Antibody Fv variants against a bacterial DUF3143 domain-containing protein

Target, the DUF3143 domain-containing protein: MAALPPESTPLNQHSLPALEAWLQQLGAVRMDDTPCQWMLERSEWRALLLLEREDLKVIWHPGSLEAMVQCSLPYGLSRADVEAAIQAGP

Starting Fv, numbered sequentially along each chain: VH: QVQLQQSGPRLVRPSQTLSLTCAISGDSITNSFDDWNWIRQSPSRGLEWLGYTYYFSSWKNDYAVSVKSRITVNPDTSRNQFTLQLNSVTPEDTALYYCARDIIILAFDYWGQGTLVTVSS VL: QSALTQPASVSGSPGQSITISCTGTSSDIGNNDFISWYQQHPDKAPKVLLYYLNYRPSGVSSRFSGSKSGNTASLTISGLQAEDQADYHCSSITSNNQWVFGGGTKLTVL

The two are predicted to dock like this:
């Protein structure tokens, strides 16, 4: 397991292996054959996490009858801020 | 390897219920990241999404507005399969019916082989 | 009557690039990145080529790419090959979690 930078570190200062290790620690599961696409489950929602060029895109599925919610989290944000935004949910 | 195998009658009379089954192998129907869908195709309508079921804490459904009053999609966890029931069919329901999976990517990555259902007297 | 409009047919010669358009409303296309594309050979189920506008599943050739301008999404096939001859369908998901499809485009490789 790769050592992670301090949580105050912006995501753009993480190597790809560090980002992958962080997502695994968060509990996300990588989609088969796709290194930049991850799935995360919580008690109230499911989410697709996309490692895009400049942003981490989050697409929340809050329930079968509710609209999906998405946001783009720039890699200039700290890992702590990005994690808090993901965990807060839609 | 995920595979979807369809079964069910190919001829249904008007006003009756169309019923099809999709058996899943290589994946579990209770996988919380998977949505289990029915889609149909006809020359006049093209591809048309009908609805899905999925398991997330409990079983959930969503249906196309055009068929919402007549459709039910039911899981069968013991057989790892799901069914389509479409009530009160008319000849306009004649189509090639597919089951399909969406692994929350909002696209259908695995499809069944298709079942041509004819609705006629 | 499809919610998304595609040309009925397009054609191209081997080695060329071709583009298939998919036009809808701002809610279905213009302000919507949940766009997917499917290839369908005769008597076969559709096969996903692209999702979330331009993401390619494993096993799909990099010759297929997606883009969007205004209310029109486009599938581009570069280096056209004989096996690309098929029907192509676009799709999006509305804000009400309703999937909509285009009417399909028949691609002929000359």
């Amino acid at each position: 397991m790769a050592a992670l930078p301090p949580e105050s570190t912006p995501l753009n200062q993480h190597s790809l292996p560090a980002l992958e290790a962080w997502l695994q620690q968060l509990g996300a599961v990588r989609m088969d054959d796709t290194p930049c696409q991850w799935m995360l489950e919580r008690s109230e929602w499911r989410a697709l996490l996309l490692l895009e060029r400049e942003d981490l895109k989050v697409i929340w599925h809050p329930g079968s009858l509710e609209a999906m919610v998405q946001c783009s989290l720039p890699y200039g944000l700290s890992r702590a801020d990005v994690e808090a935004a993901i965990q807060a949910g839609p | 390897q995920v595979q979807l195998q369809q079964s069910g009658p190919r001829l249904v009379r008007p006003s009756q219920t169309l019923s099809l089954t999709c058996a899943i192998s290589g994946d579990s129907i209770t996988n919380s990241f998977d949505d289990w869908n029915w889609i149909r195709q006809s020359p006049s309508r093209g591809l048309e999404w009908l609805g899905y079921t999925y398991y997330f804490s409990s079983w959930k459904n969503d249906y196309a507005v055009s068929v919402k009053s007549r459709i039910t999609v039911n899981p069968d966890t013991s057989r790892n399969q799901f069914t389509l029931q479409l009530n009160s069919v008319t000849p306009e329901d004649t189509a090639l019916y597919y089951c399909a999976r969406d692994i929350i990517i909002l696209a259908f990555d695995y499809w069944g082989q298709g079942t041509l259902v004819t609705v006629s007297s | 009557q499809s919610a998304l409009t595609q040309p009925a047919s397009v054609s191209g010669s081997p080695g060329q690039s071709i583009t298939i358009s998919c036009t809808g409303t701002s809610s279905d296309i213009g302000n919507n990145d949940f766009i997917s594309w499917y290839q369908q050979h005769p008597d076969k189920a559709p096969k996903v080529l692209l999702y979330y506008l331009n993401y390619r599943p494993s096993g799909v050739s990099s010759r297929f790419s997606g883009s969007k301008s205004g209310n029109t999404a486009s599938l581009t096939i570069s280096g056209l090959q004989a096996e690309d001859q098929a029907d192509y369908h676009c799709s999006s998901i509305t804000s009400n979690n309703q999937w909509v499809f285009g009417g399909g485009t028949k691609l002929t490789v000359l």

All structures and binding effects described here are computed predictions, not laboratory measurements.

(1) Heavy-chain F33→D replaces a CDR-H1 ring lying against target M39, L40 and E41. If tested, the variant should come out behind the starting design, which remains the incumbent. The aspartate sits near the like-charged target E41, and the pose shifts. Repulsion and lost nonpolar contact probably both contribute.

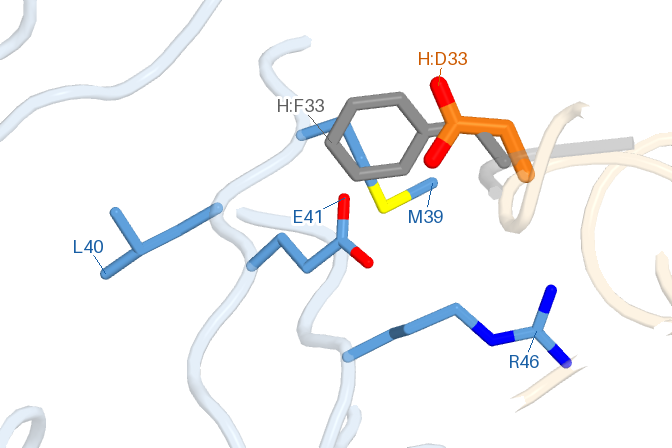
Heavy-chain F33→D, with the old side chain in gray, the new one in orange and target M39, L40, E41 and R46 in blue. These views use one predicted model apiece and draw its polar contacts as dashes; the text follows the consensus of the predictions, so the two can differ.

(2) Heavy-chain Y54→F removes the hydroxyl from a CDR-H2 ring resting on target R46. Following this mutation, the complex shows improved predicted binding, and the variant becomes the incumbent. The ring keeps target R46 and adds L65, while heavy-chain K60 gains a hydrogen bond to the target G63 backbone. A less polar ring plausibly suits the neighboring leucine.

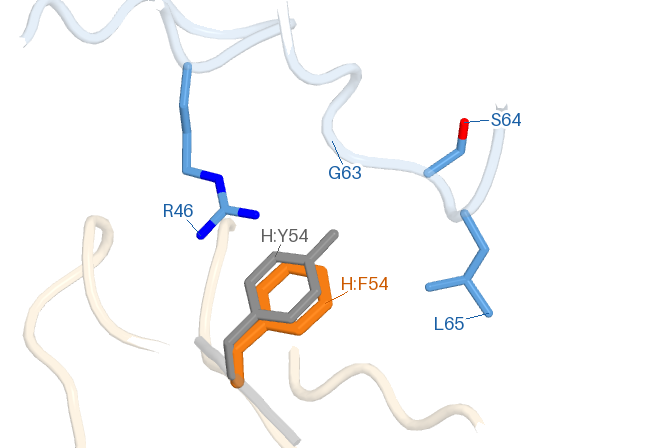
Heavy-chain Y54→F with target R46, G63, S64 and L65.

(3) Heavy-chain S57→Q lengthens a CDR-H2 residue that grazes target S43. The predicted outcome for target engagement is essentially no change, so serine stays. Glutamine hydrogen-bonds to the target S43 backbone, but this may only offset the cost of desolvating and ordering a flexible side chain.

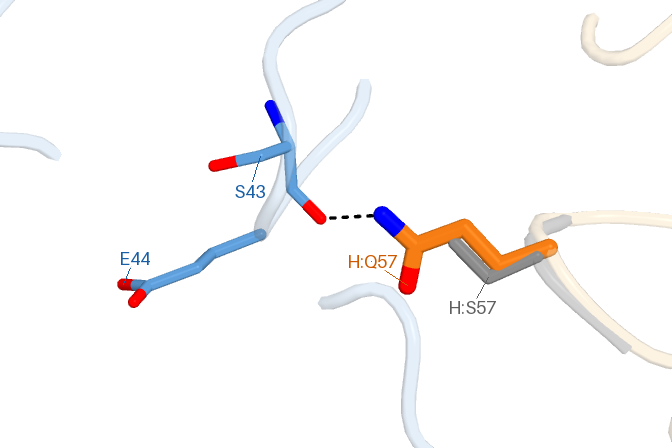
Heavy-chain S57→Q beside target S43 and E44.

(4) Heavy-chain D35→W + F54→W alters a CDR-H1 aspartate salt-bridged to target R46 and the ring contacting target R46 and L65. This variant is expected to fall far behind the incumbent and is dropped. Heavy-chain W35 only brushes the arginine, and W54 meets target R46 and G63. Contacts with target H61, E66 and M68 disappear. Lost charge pairing and added bulk are likely causes, although neither mutation is isolated.

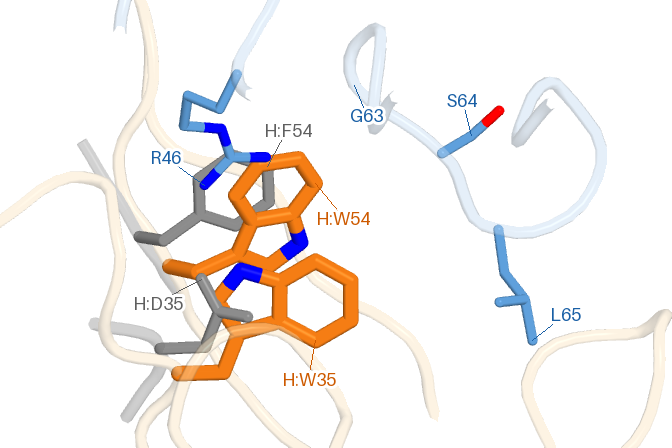
Heavy-chain D35→W + F54→W with target R46, G63, S64 and L65.

(5) Light-chain Y55→F changes a CDR-L2 tyrosine that lies against target Q37 and L50 and hydrogen-bonds to E52. The modelled complex shows impaired binding, and tyrosine is retained. The ring contacts survive, but the bond to target E52 is lost, as is a backbone hydrogen bond between heavy-chain I104 and target H61. The polar link to the glutamate appears to matter.

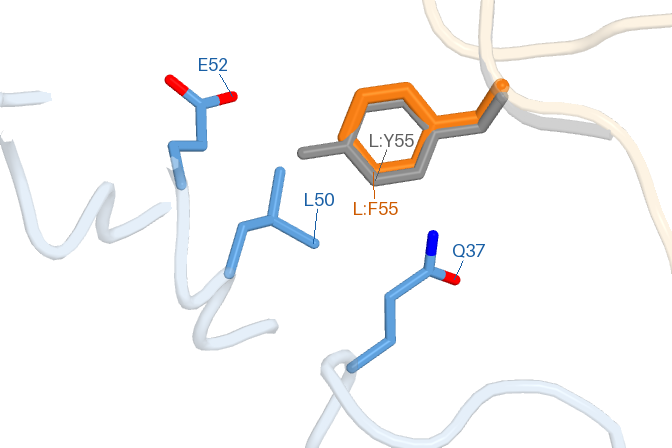
Light-chain Y55→F with target Q37, L50 and E52.

(6) Heavy-chain K60→V replaces the CDR-H2 lysine bonded to the target G63 backbone. The computed result is no appreciable change in engagement, and the incumbent stands. Valine contacts target L65, and heavy-chain F54 reaches target G63, so new packing may compensate for the missing bond.

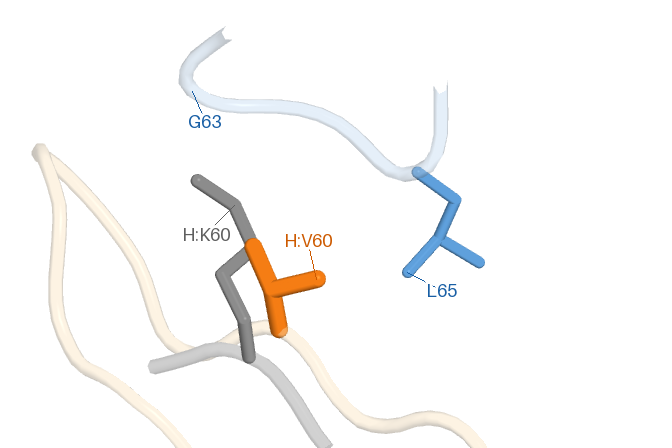
Heavy-chain K60→V near target G63 and L65.

(7) Heavy-chain K60→L exchanges the same lysine, with its bond to target G63, for a larger nonpolar residue than valine. The variant is predicted to finish level with the incumbent and is not kept. Leucine only skims target G63, S64 and L65, suggesting that the lysine's hydrogen bond contributes little.

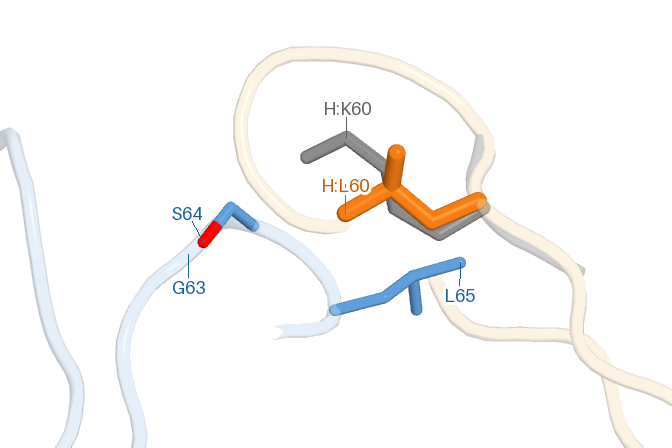
Heavy-chain K60→L near target G63, S64 and L65.

(8) Heavy-chain D34→R + F56→L changes a CDR-H1 aspartate marginally touching target R46 and a CDR-H2 ring covering target E41, S43 to R46, and G63. Following these mutations, predicted binding improves, and both are carried forward. Arginine grazes target M39 and R46, while leucine retains the S43 to R46 stretch. Heavy-chain F33 gains target V29, heavy-chain S57 bonds to the target S43 backbone, and heavy-chain K60 loses its bond. A small resettling of the loops may be responsible, but neither mutation can be credited alone.

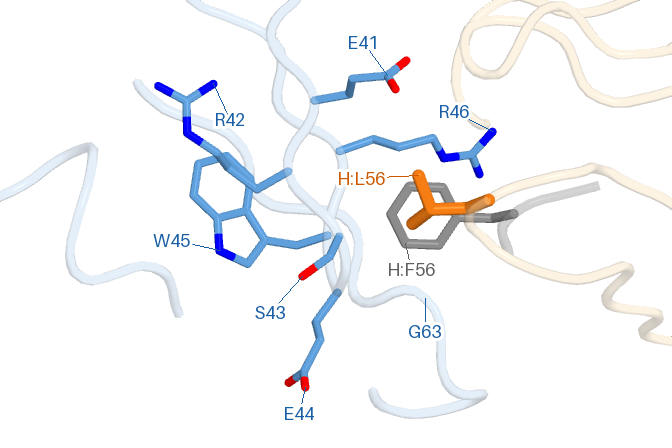
Heavy-chain F56→L with target E41 to R46 and G63.

(9) Heavy-chain R34→Y + I104→P replaces that arginine and a CDR-H3 isoleucine that contacts target M39, R46, L48 and H61, with a backbone hydrogen bond to the last. The predicted outcome is a large loss of engagement, and both mutations are discarded. Tyrosine hardly reaches target R46, and proline keeps only target M39 and R46. Contacts with target M31, Q37 and S43 also lapse elsewhere. Proline lacks an amide hydrogen and constrains the loop, making it a plausible but unproven cause.

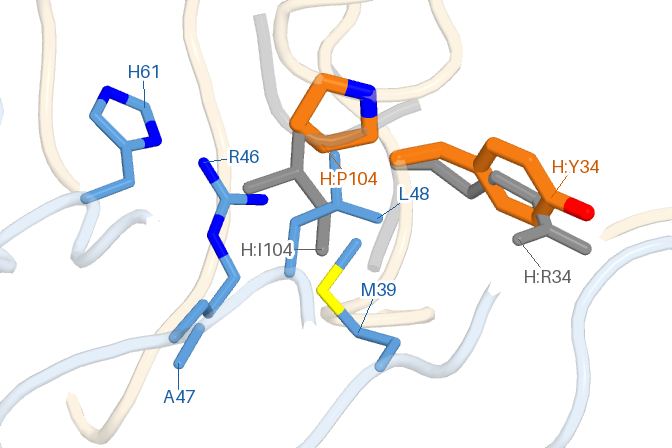
Heavy-chain R34→Y + I104→P with target M39, R46, A47, L48 and H61.

(10) Light-chain S95→K puts a charge at a CDR-L3 position in glancing contact with target A67. If tested, it should come out level with the incumbent, which is retained. Lysine makes the same faint contact, so the position is probably peripheral.

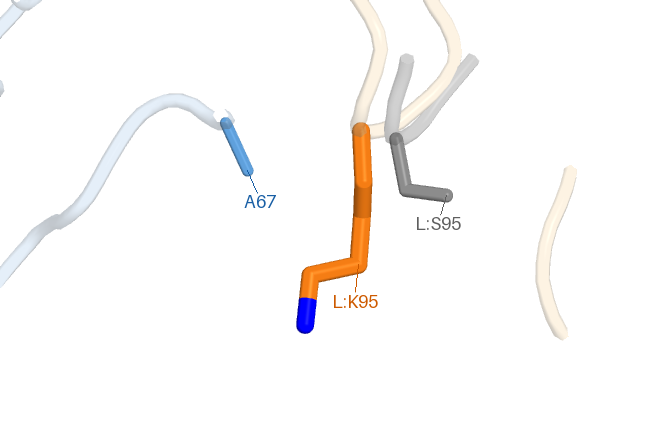
Light-chain S95→K beside target A67.

(11) Light-chain F34→S removes a CDR-L1 ring set against target I59 and M68. The complex shows about the same predicted binding, and phenylalanine stays. Serine scarcely meets target M68, and light-chain I93 loses its contact with that methionine. Light-chain D33, however, forms a salt bridge with target K57, which may balance the losses.

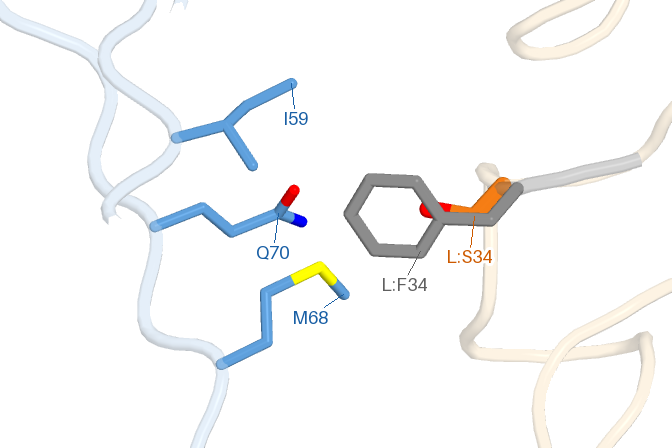
Light-chain F34→S with target I59, M68 and Q70.

(12) Heavy-chain F33→L substitutes an aliphatic side chain for the ring now spanning target V29, M39, L40 and E41. The computed effect on engagement is a loss, leaving the incumbent in place. Leucine reaches only target M39 and E41. CDR-H3 gains some contacts, but heavy-chain I104 loses target L48 and its bond to H61. Hydrophobicity alone seems insufficient here.

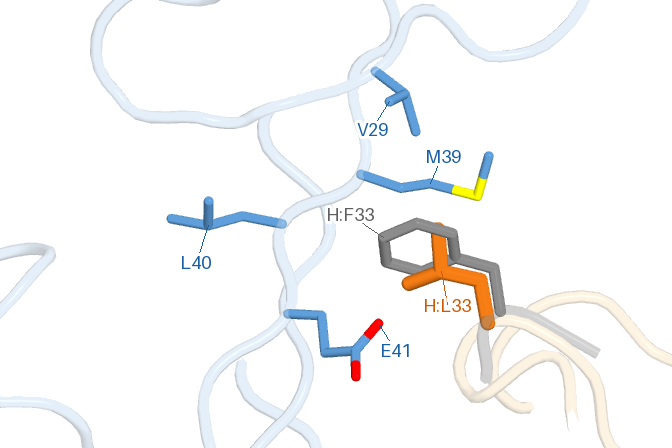
Heavy-chain F33→L with target V29, M39, L40 and E41.

(13) Heavy-chain S32→G + light-chain Y52→H alters a CDR-H1 serine hydrogen-bonded to target E41 and R46, and a CDR-L2 tyrosine that rests on target L50 and I59 and bonds to K57 and Q70. The variant is expected to trail the incumbent and is set aside. Glycine keeps the backbone bond to target R46 and histidine keeps the nonpolar contacts, but the bonds to target E41, K57 and Q70 vanish, and contacts around target H61 rearrange. The missing hydrogen bonds probably contribute, with each mutation's share unresolved.

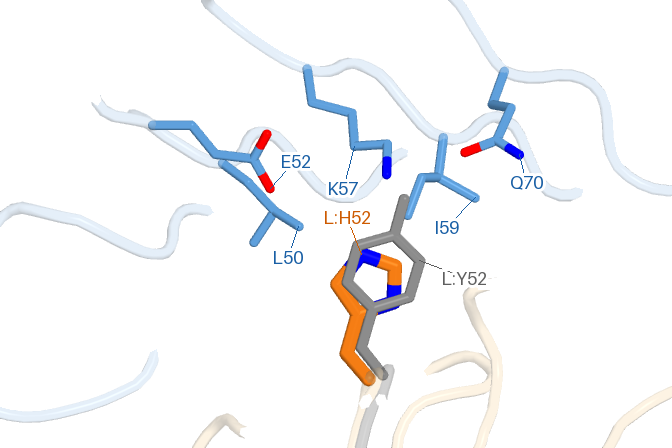
Light-chain Y52→H with target L50, E52, K57, I59 and Q70.

(14) Heavy-chain F33→I places a β-branched residue where the ring covers target V29 and M39 to E41. Following this mutation, modelled binding is impaired, and phenylalanine is kept. Isoleucine holds only target M39. Despite some new contacts elsewhere, heavy-chain I104 again loses target L48 and its bond to H61. Together with the aspartate and leucine variants, this suggests a need for a broad aromatic face.

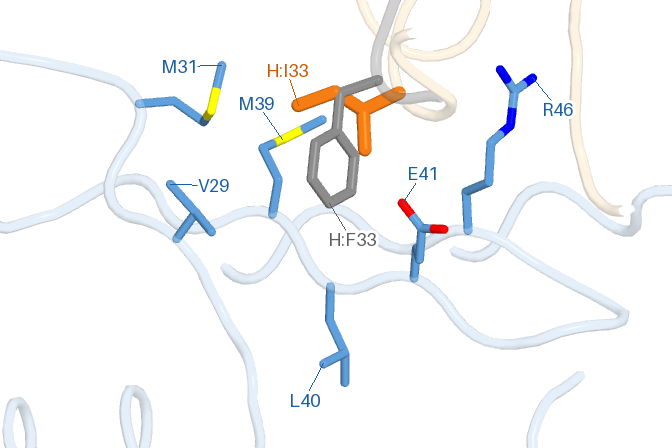
Heavy-chain F33→I with target V29, M31, M39 to E41, and R46.

(15) Heavy-chain A107→K extends a CDR-H3 residue that has no persistent contact with the target. The predicted outcome is improved engagement, and the variant becomes the incumbent. Lysine lightly touches target M31 and D32, while heavy-chain I105 gains target H61. Attraction to the acidic target loop containing D32 and D33 is possible, though such faint contacts do not fully explain the gain.

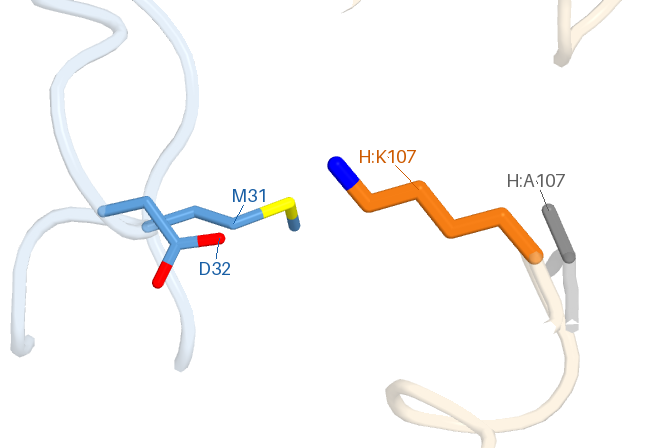
Heavy-chain A107→K near target M31 and D32.

(16) Light-chain Y55→K replaces the tyrosine that contacts target Q37 and L50 and bonds to E52. The variant is predicted to come out level with the incumbent, so tyrosine stays. Lysine gives up the ring contacts but forms a salt bridge with target E52. Set beside the phenylalanine variant, this implies that a partner for the glutamate matters more than the ring.

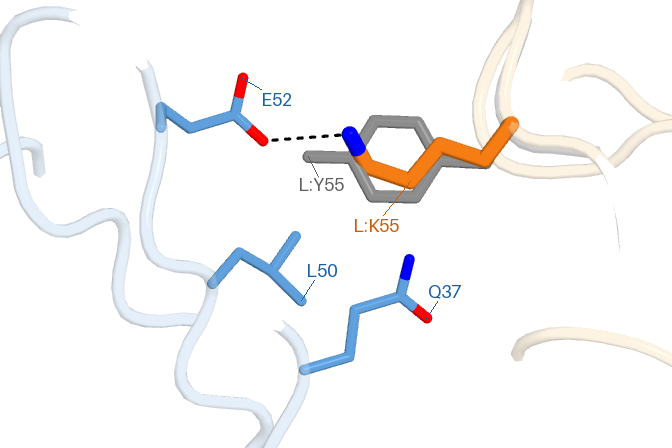
Light-chain Y55→K with target Q37, L50 and E52.

The best design overall carries heavy-chain D34→R + Y54→F + F56→L + A107→K. It is predicted to bind far better than the start, and its interface is modelled with confidence.

Final sequence: VH: QVQLQQSGPRLVRPSQTLSLTCAISGDSITNSFRDWNWIRQSPSRGLEWLGYTFYLSSWKNDYAVSVKSRITVNPDTSRNQFTLQLNSVTPEDTALYYCARDIIILKFDYWGQGTLVTVSS VL: QSALTQPASVSGSPGQSITISCTGTSSDIGNNDFISWYQQHPDKAPKVLLYYLNYRPSGVSSRFSGSKSGNTASLTISGLQAEDQADYHCSSITSNNQWVFGGGTKLTVL

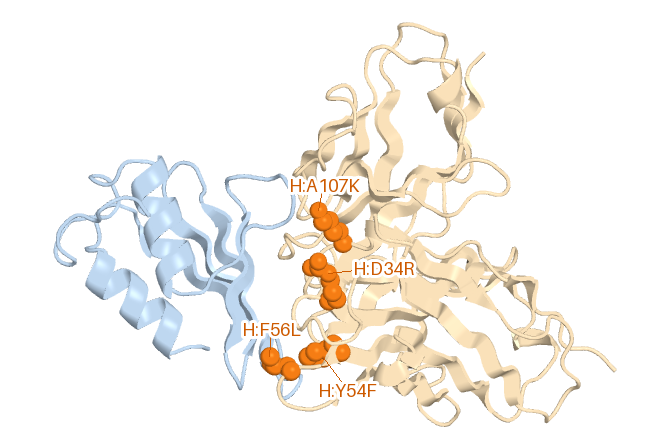
The whole final complex, with the target in pale blue, the binder in pale orange and the side chains that differ from the start as orange spheres.

The predictions favor a binder that covers the nonpolar side chains of the target's strands and pairs with the charged residues among them. On the heavy chain, this means an aromatic F33 over target M39 to E41, and a nonpolar I104 that reaches target L48 with its backbone free to bond to H61. Phenylalanine is preferred to tyrosine at heavy-chain 54, beside target L65, and lysine to alanine at heavy-chain 107. Heavy-chain R34 and L56 are supported only as a pair. Heavy-chain S32 and D35, which partner target E41 and R46, also appear worth keeping, although the evidence comes from double mutations.

On the light chain, the predictions favor a hydrogen-bond donor or positive charge at position 55, facing target E52, and probably a tyrosine at position 52 to reach target K57 and Q70. Heavy-chain 57 and 60 and light-chain 34 and 95 tolerate the substitutions tried. The predictions disfavor an acidic or aliphatic residue at heavy-chain 33, a ring without its hydroxyl at light-chain 55, paired tryptophans beside target R46, and heavy-chain P104 combined with Y34.